The target is 50S ribosomal protein L21 from Klebsiella pneumoniae.

Target sequence: MYAVFQSGGKQHRVSEGQTVRLEKLDIATGEAVEFAEVLMIANGEEIKIGVPFVEGGVIKAEVVLTVVARKLKSLSFVVVNTIVSSRAIVSGSLM

Starting minibinder, 64 residues: SNEDRELVREIRRKLRENRDNPRALMLLLEIVIEEVEEEGVDDPEADREIMELIREMREILRRQ

The two are predicted to dock like this:
Amino acid sequence: MYAVFQSGGKQHRVSEGQTVRLEKLDIATGEAVEFAEVLMIANGEEIKIGVPFVEGGVIKAEVVLTVVARKLKSLSFVVVNTIVSSRAIVSGSLM
Amino acid sequence: SNEDRELVREIRRKLRENRDNPRALMLLLEIVIEEVEEEGVDDPEADREIMELIREMREILRRQ
């Protein structure tokens, strides 16, 4: 299972457990972050394409490291914990 | 240069903050090596300090 999401004006392909480099997030190391701008989700043969975003698609992640220096760039490294594919977002008893 | 010294300070700070976090240290080591290879370090003192910090990070990770 993998997804493509948008952050910092760039698109990132990720799978669960993957660490990715993103443009710096204003979120502390160890804190959770969610990305709702999911462009597509591929789960085996089931493929969802967003127009522009997959409805109900969310990537749940955690910031592992943020670095800031002129030469070191302003980057956040996040680990992708969960890709949510088809959940209802409307308030339900299951959430 | 100021940029080289700022780089040394940032690496040192992140190493200190993440000494007990091997995943964070591995990512720090990777980005530091990449930056040094791509941009270089003009200041000889900063270059020596960065090489020492790289060795320290490798040693910490080796023990784990």

All structures and binding effects here are model predictions, and none is an experimental finding.

Problem: With the starting design as the baseline, would K14I, E35D and D42N together tighten or loosen the grip on the target?

Solution: Loosen it, the model predicts, so the baseline stays. In the binder's first helix, Lys14 rests on target Leu65 and Val67 and hydrogen-bonds to the Thr66 backbone. Its second helix sets Glu35 against target Lys71 and Leu72, while Asp42, in a loop, grazes Lys71. Isoleucine cannot make the lysine's hydrogen bond, but the mutant has no reliable pose and no single swap can be blamed.

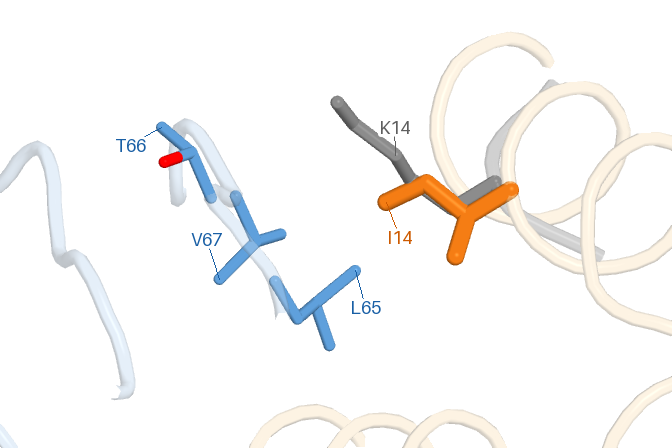
K14I beside target Leu65, Thr66 and Val67, with the old side chain gray, the new one orange and target residues blue. Each close-up shows one of several predicted models, with close polar atoms joined by dashes; the discussion ignores those that don't recur across predictions.

Problem: After E34V in the second helix, does the binder bind more or less avidly?

Solution: More avidly, by prediction, and the mutant becomes the baseline. Binder Glu34 forms a salt bridge with target Arg21, whereas valine makes no lasting contact. Elsewhere, binder Glu6 gains a salt bridge with target Arg70. Trading one ion pair for another does not clearly explain the gain.

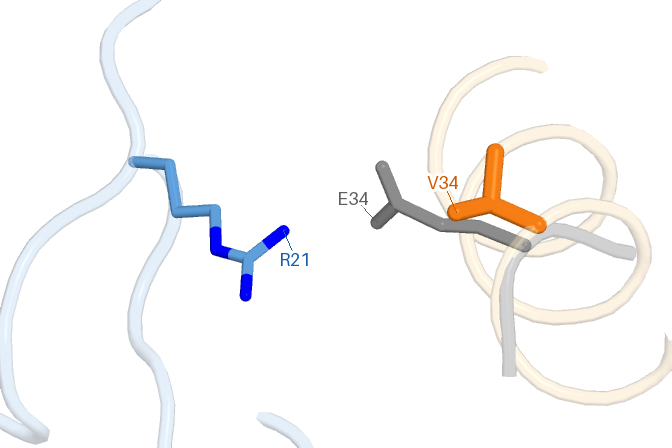
E34V beside target Arg21.

Problem: Should A24K, in the second helix, be considered a downgrade from the baseline?

Solution: Yes, a large predicted downgrade, and it is dropped. Binder Ala24 just brushes target Val64 and Leu65, and with lysine the model cannot place the binder confidently. A long, charged side chain probably fits poorly beside these nonpolar residues.

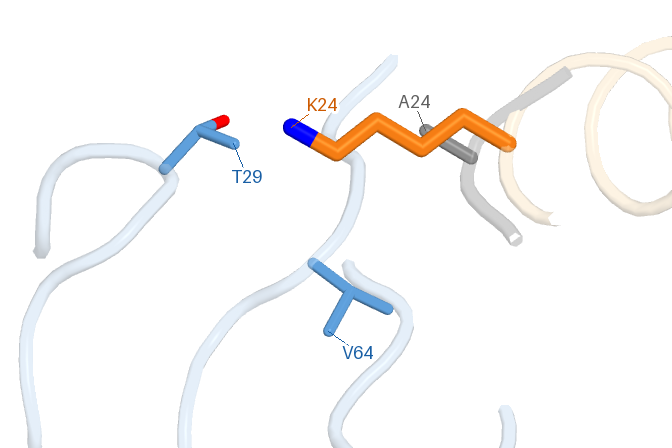
A24K near target Thr29 and Val64.

Problem: How would K14F change the binder's engagement with the target?

Solution: It greatly weakens predicted engagement, so the baseline holds. Binder Lys14 lays its carbon chain on target Leu65 and hydrogen-bonds to the Thr66 backbone. The mutant's pose is uncertain, perhaps because a bulky ring has no donor for that bond.

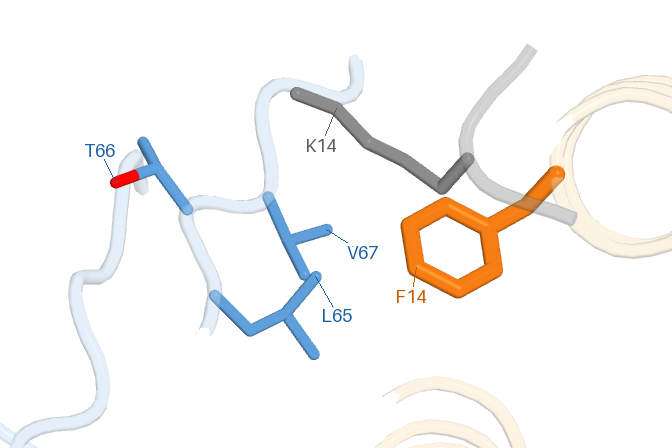
K14F beside target Leu65, Thr66 and Val67.

Problem: Would E6W, in the first helix, tighten or loosen the grip?

Solution: Loosen it sharply, in the model, and the swap is discarded. Binder Glu6 leans on target Ala69 and pairs with Arg70. Tryptophan yields no dependable pose, plausibly because it removes the negative charge that suits this basic stretch of the target.

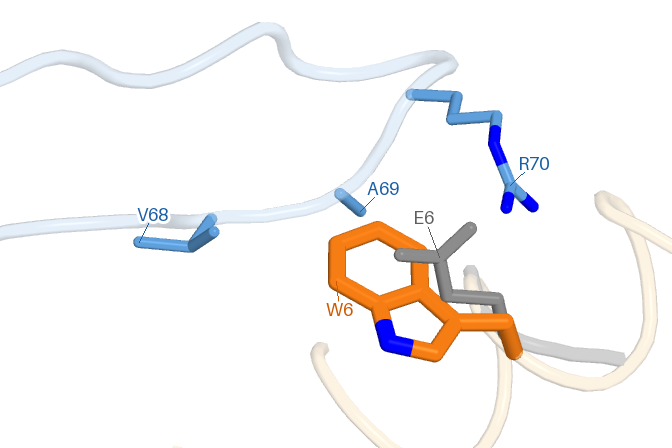
E6W laid onto the earlier design's pose, near target Val68, Ala69 and Arg70.

Problem: After L7M, E10Q and E39A, does the binder bind more or less avidly?

Solution: Far less avidly, the prediction says, and none is kept. In the binder's first helix, Leu7 nestles against target Lys71 and Leu72, while Glu10 covers Val68 and Ala69 and hydrogen-bonds to the Val68 backbone. Binder Glu39, in the second helix, only skims target Lys71. No convincing pose emerges. Losing two acids near a basic patch may hurt, as may a more flexible methionine, but the effects cannot be separated.

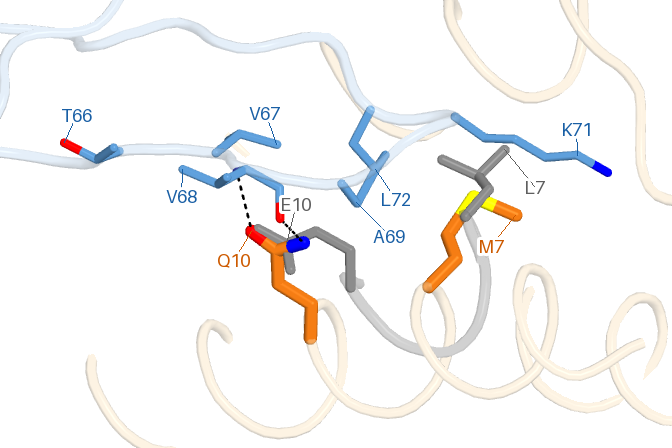
E10Q and L7M beside target Thr66, Val67, Val68, Ala69, Lys71 and Leu72.

Problem: Is E3D, near the start of the first helix, a downgrade from the baseline?

Solution: No, a predicted upgrade, and it becomes the baseline. Binder Asp3 lies against target Arg70 and Lys71 just as glutamate does, keeping the charge on a shorter side chain. Binder Glu6 exchanges its salt bridge with target Arg70 for a hydrogen bond to that residue's backbone. The shorter acid may let the helix settle better, though the contacts leave this open.

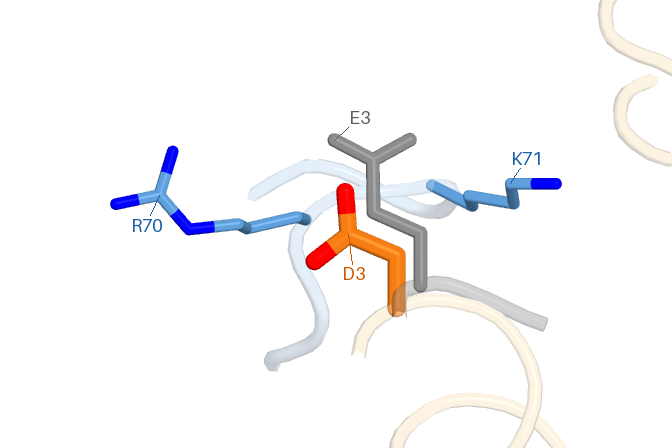
E3D beside target Arg70 and Lys71.

Problem: How would E10D, L28Q and E35D change engagement?

Solution: They weaken predicted engagement severely, and all are set aside. Binder Glu10 spans target Val67, Val68 and Ala69 and hydrogen-bonds to the Val68 backbone. In the binder's second helix, Leu28 grazes target Leu65 and Val67, and Glu35 rests on Leu72. The mutant cannot be placed reliably. The shorter acids may fall short of their partners, or glutamine may disturb a nonpolar patch.

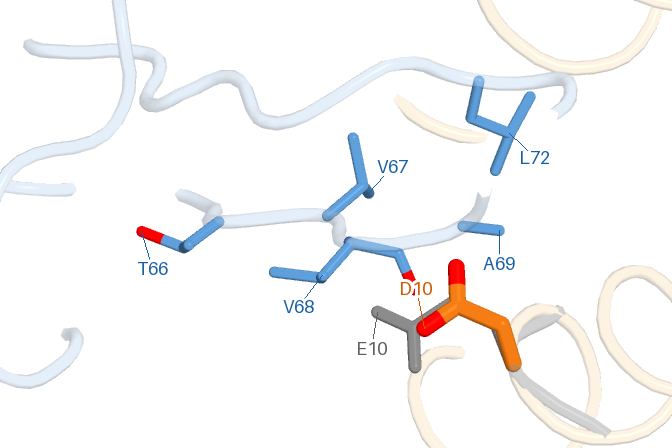
E10D laid onto the earlier design's pose, near target Thr66, Val67, Val68, Ala69 and Leu72.

Problem: Would D3E, D4G and N18V, all in the first helix, tighten or loosen the grip?

Solution: Loosen it greatly, by prediction, leaving the baseline in place. Binder Asp3 sits against target Arg70 and Lys71, and binder Asp4 forms a salt bridge with that lysine. Binder Asn18 hardly reaches target Thr29, Val64 and Leu65. The mutant has no trustworthy pose. Glycine removes the salt bridge and tends to destabilize helices, making D4G a suspect, though it is not tested alone.

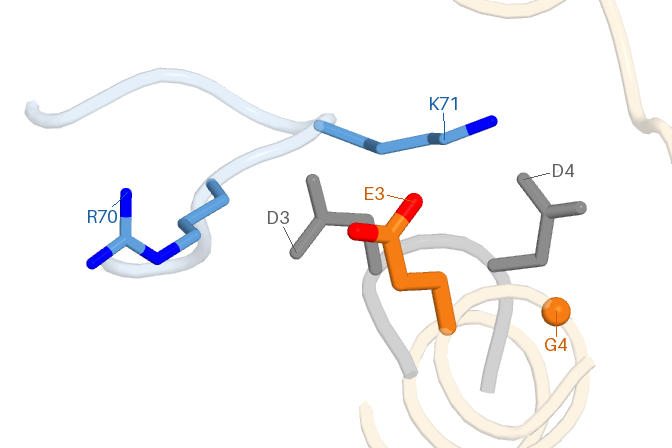
D3E and D4G beside target Arg70 and Lys71.

Problem: After R23V, L27I and E35Q, all in the second helix, does the binder bind more or less avidly?

Solution: Much more avidly, the model predicts, and all three enter the baseline. Binder Val23 keeps the arginine's contact with target Val64. Binder Ile27 retains target Val64 and Phe77 but trades Thr19 for Leu65, a more hydrophobic neighbor. Binder Gln35 adds target Lys71 to its contact with Leu72. Meanwhile binder Glu6 lies against target Arg70 and regains their salt bridge, and binder Gly40 loses its backbone hydrogen bond to target Lys71. Better nonpolar packing is a plausible cause, but this mutant cannot apportion the credit.

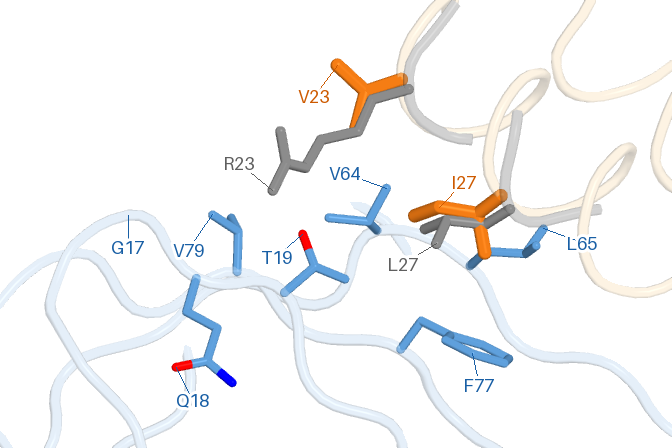
L27I and R23V near target Gly17, Gln18, Thr19, Val64, Leu65, Phe77 and Val79.

Problem: Should N2Y, at the tip of the first helix, count as a downgrade?

Solution: No, essentially a lateral move in predicted binding, so the baseline stays. Binder Asn2 scarcely meets target Arg70. Tyrosine lies against it, but binder Glu6 stops doing so, and the two changes may cancel.

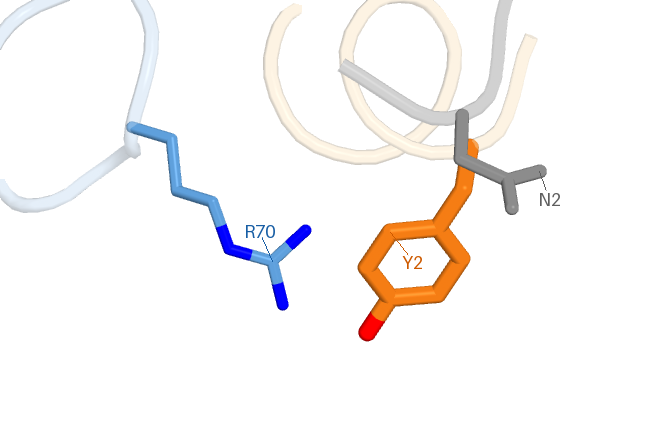
N2Y beside target Arg70.

Problem: How would V23R change engagement?

Solution: It leaves predicted engagement about the same, and valine stays. The binder's restored Arg23 touches target Val79 as well as Val64, to no evident benefit. This suggests that the earlier three-swap gain comes mainly from L27I, E35Q or both.

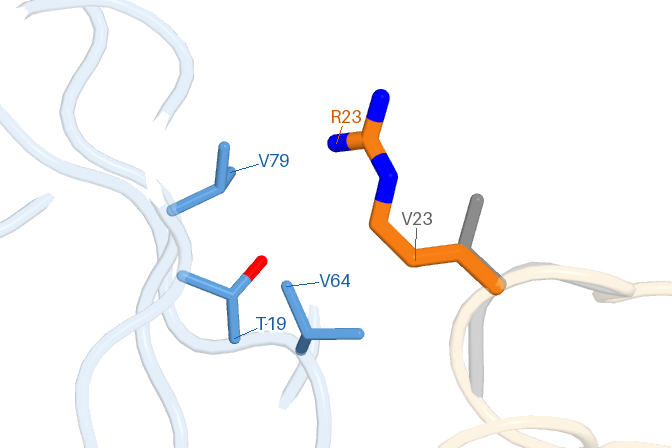
V23R near target Thr19, Val64 and Val79.

Problem: Would N21D, I27L and Q35E tighten or loosen the grip?

Solution: Loosen it substantially, in the model, so none is adopted. Binder position 21, in the loop between helices, makes no lasting contact either way. Binder Leu27 shifts from target Leu65 back to Thr19, and binder Glu35 loses target Lys71. Binder Gly40 recovers its hydrogen bond to that lysine, while binder Glu6 no longer lies against target Arg70. This again points to Ile27, Gln35 or both in the binder, although the new loop charge could also matter.

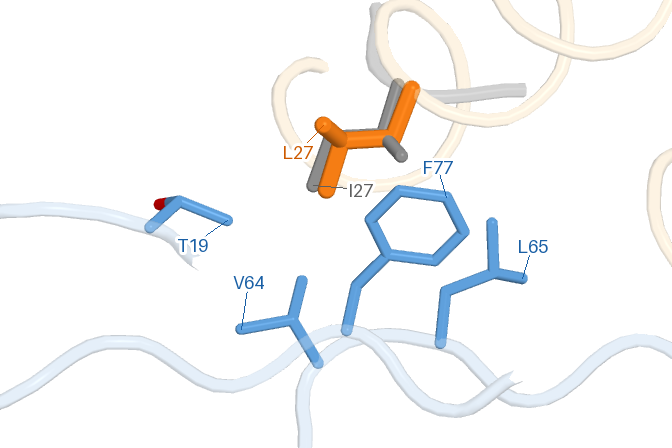
I27L beside target Thr19, Val64, Leu65 and Phe77.

Problem: After L28Q alone, does the binder bind more or less avidly?

Solution: Far less avidly, by prediction, and leucine stays. Binder Leu28 makes only glancing contact with target Leu65 and Val67, yet glutamine leaves the pose unresolved. The leucine may shield the nonpolar interface or support the binder's own fold. This swap could also account for the earlier loss alongside E10D and E35D.

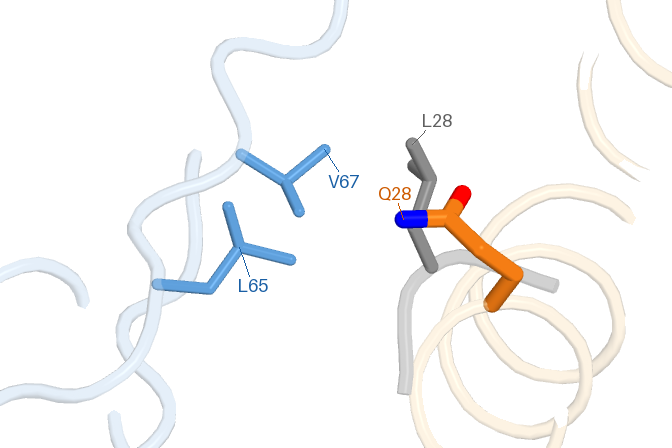
L28Q beside target Leu65 and Val67.

Problem: Is E6P a downgrade from the baseline?

Solution: Yes, a steep one in predicted binding, and it is rejected. Binder Glu6 now rests on target Ala69 and Arg70, holding the arginine by both a salt bridge and a backbone hydrogen bond. Proline gives no credible pose. Like tryptophan it lacks the charge, and it probably distorts the helix too.

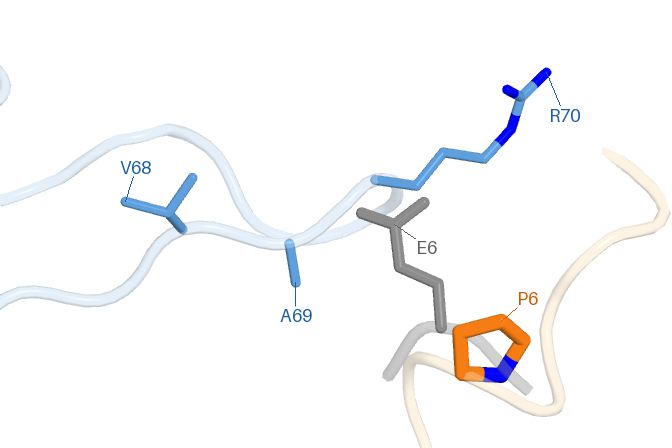
E6P near target Val68, Ala69 and Arg70.

Problem: How would V34E change engagement?

Solution: It strengthens predicted engagement, and the mutant becomes the baseline. Where valine has no steady partner, binder Glu34 restores the salt bridge with target Arg21, and binder Gly40 regains its backbone hydrogen bond to target Lys71. The opposite swap also helps in an earlier design, so the value of this ion pair seems to depend on the surrounding sequence.

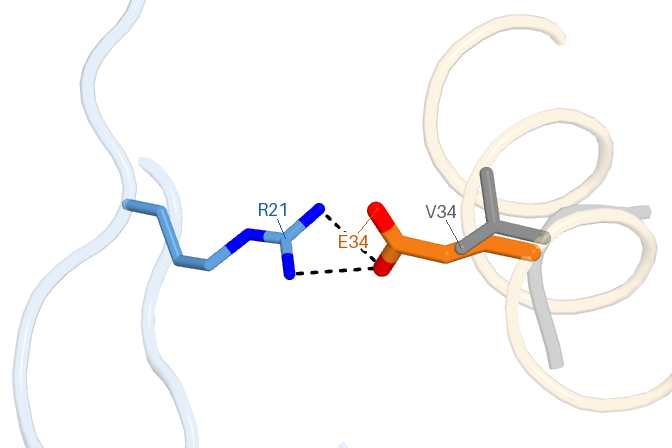
V34E beside target Arg21.

Problem: Would A24L tighten or loosen the grip?

Solution: Loosen it drastically, the model predicts, so alanine stays. Binder Ala24 lightly touches target Val64 and Leu65, and leucine leaves no reliable pose despite matching their chemistry. Since lysine fares badly too, the likely limit is space.

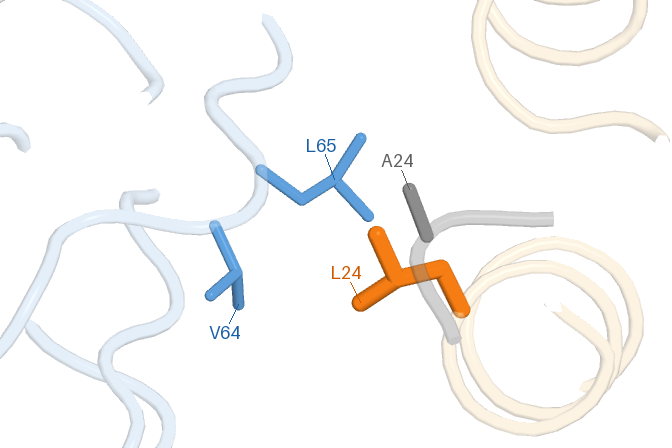
A24L beside target Val64 and Leu65.

Problem: After K14E, does the binder bind more or less avidly?

Solution: Much less avidly, by prediction, and the baseline stands. The mutant cannot be placed with confidence, so nothing visibly replaces binder Lys14's contact with target Leu65 and its hydrogen bond to the Thr66 backbone. Glutamate, phenylalanine and isoleucine all lack the lysine's donor group, which suggests that this bond matters.

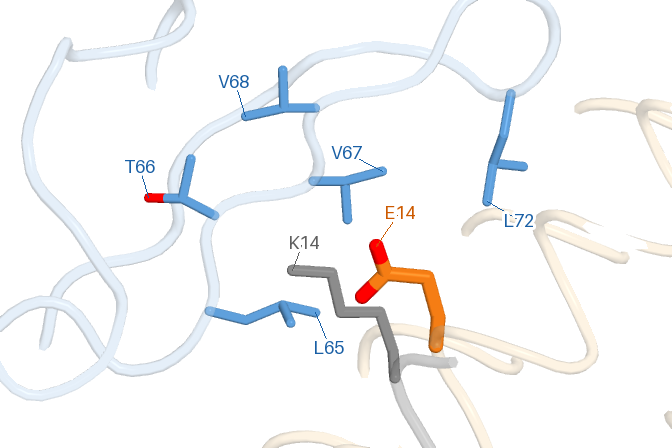
K14E near target Leu65, Thr66, Val67, Val68 and Leu72.

The best design overall is the baseline reached with V34E. It differs from the start by E3D, R23V, L27I and E35Q, has a confidently modelled interface, and is predicted to bind far better.

Final sequence: SNDDRELVREIRRKLRENRDNPVALMILLEIVIEQVEEEGVDDPEADREIMELIREMREILRRQ

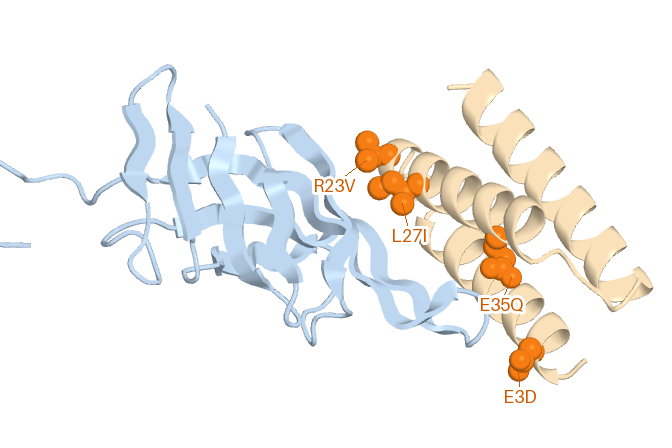
The final complex, with the target pale blue, the binder pale orange and side chains that differ from the start as orange spheres.

The predictions favor a binder that follows the target from Val64 to Leu72. Facing the basic loop residues Arg70 and Lys71, they favor acids in the binder's first helix, namely Asp3, Asp4 and Glu6, with Leu7 against target Lys71 and Leu72. Along the strand they favor long polar side chains that reach the backbone: binder Glu10 to target Val68, and binder Lys14 to target Thr66.

In the second helix, the predictions favor branched hydrophobic residues, with binder Ile27 on target Val64, Leu65 and Phe77, and binder Ile31 on target Val67 and Phe77. Neutral binder Gln35 suits target Lys71 and Leu72, though its contribution is not separated from that of position 27. In this setting, binder Glu34 is favored opposite target Arg21. Binder positions 2 and 23 tolerate the alternatives tried.

The predictions argue against replacing the binder's Glu6 or Lys14, enlarging its Ala24, or making its Leu28 polar. Those last two residues hardly touch the target, so a light contact does not mean a position is free to change.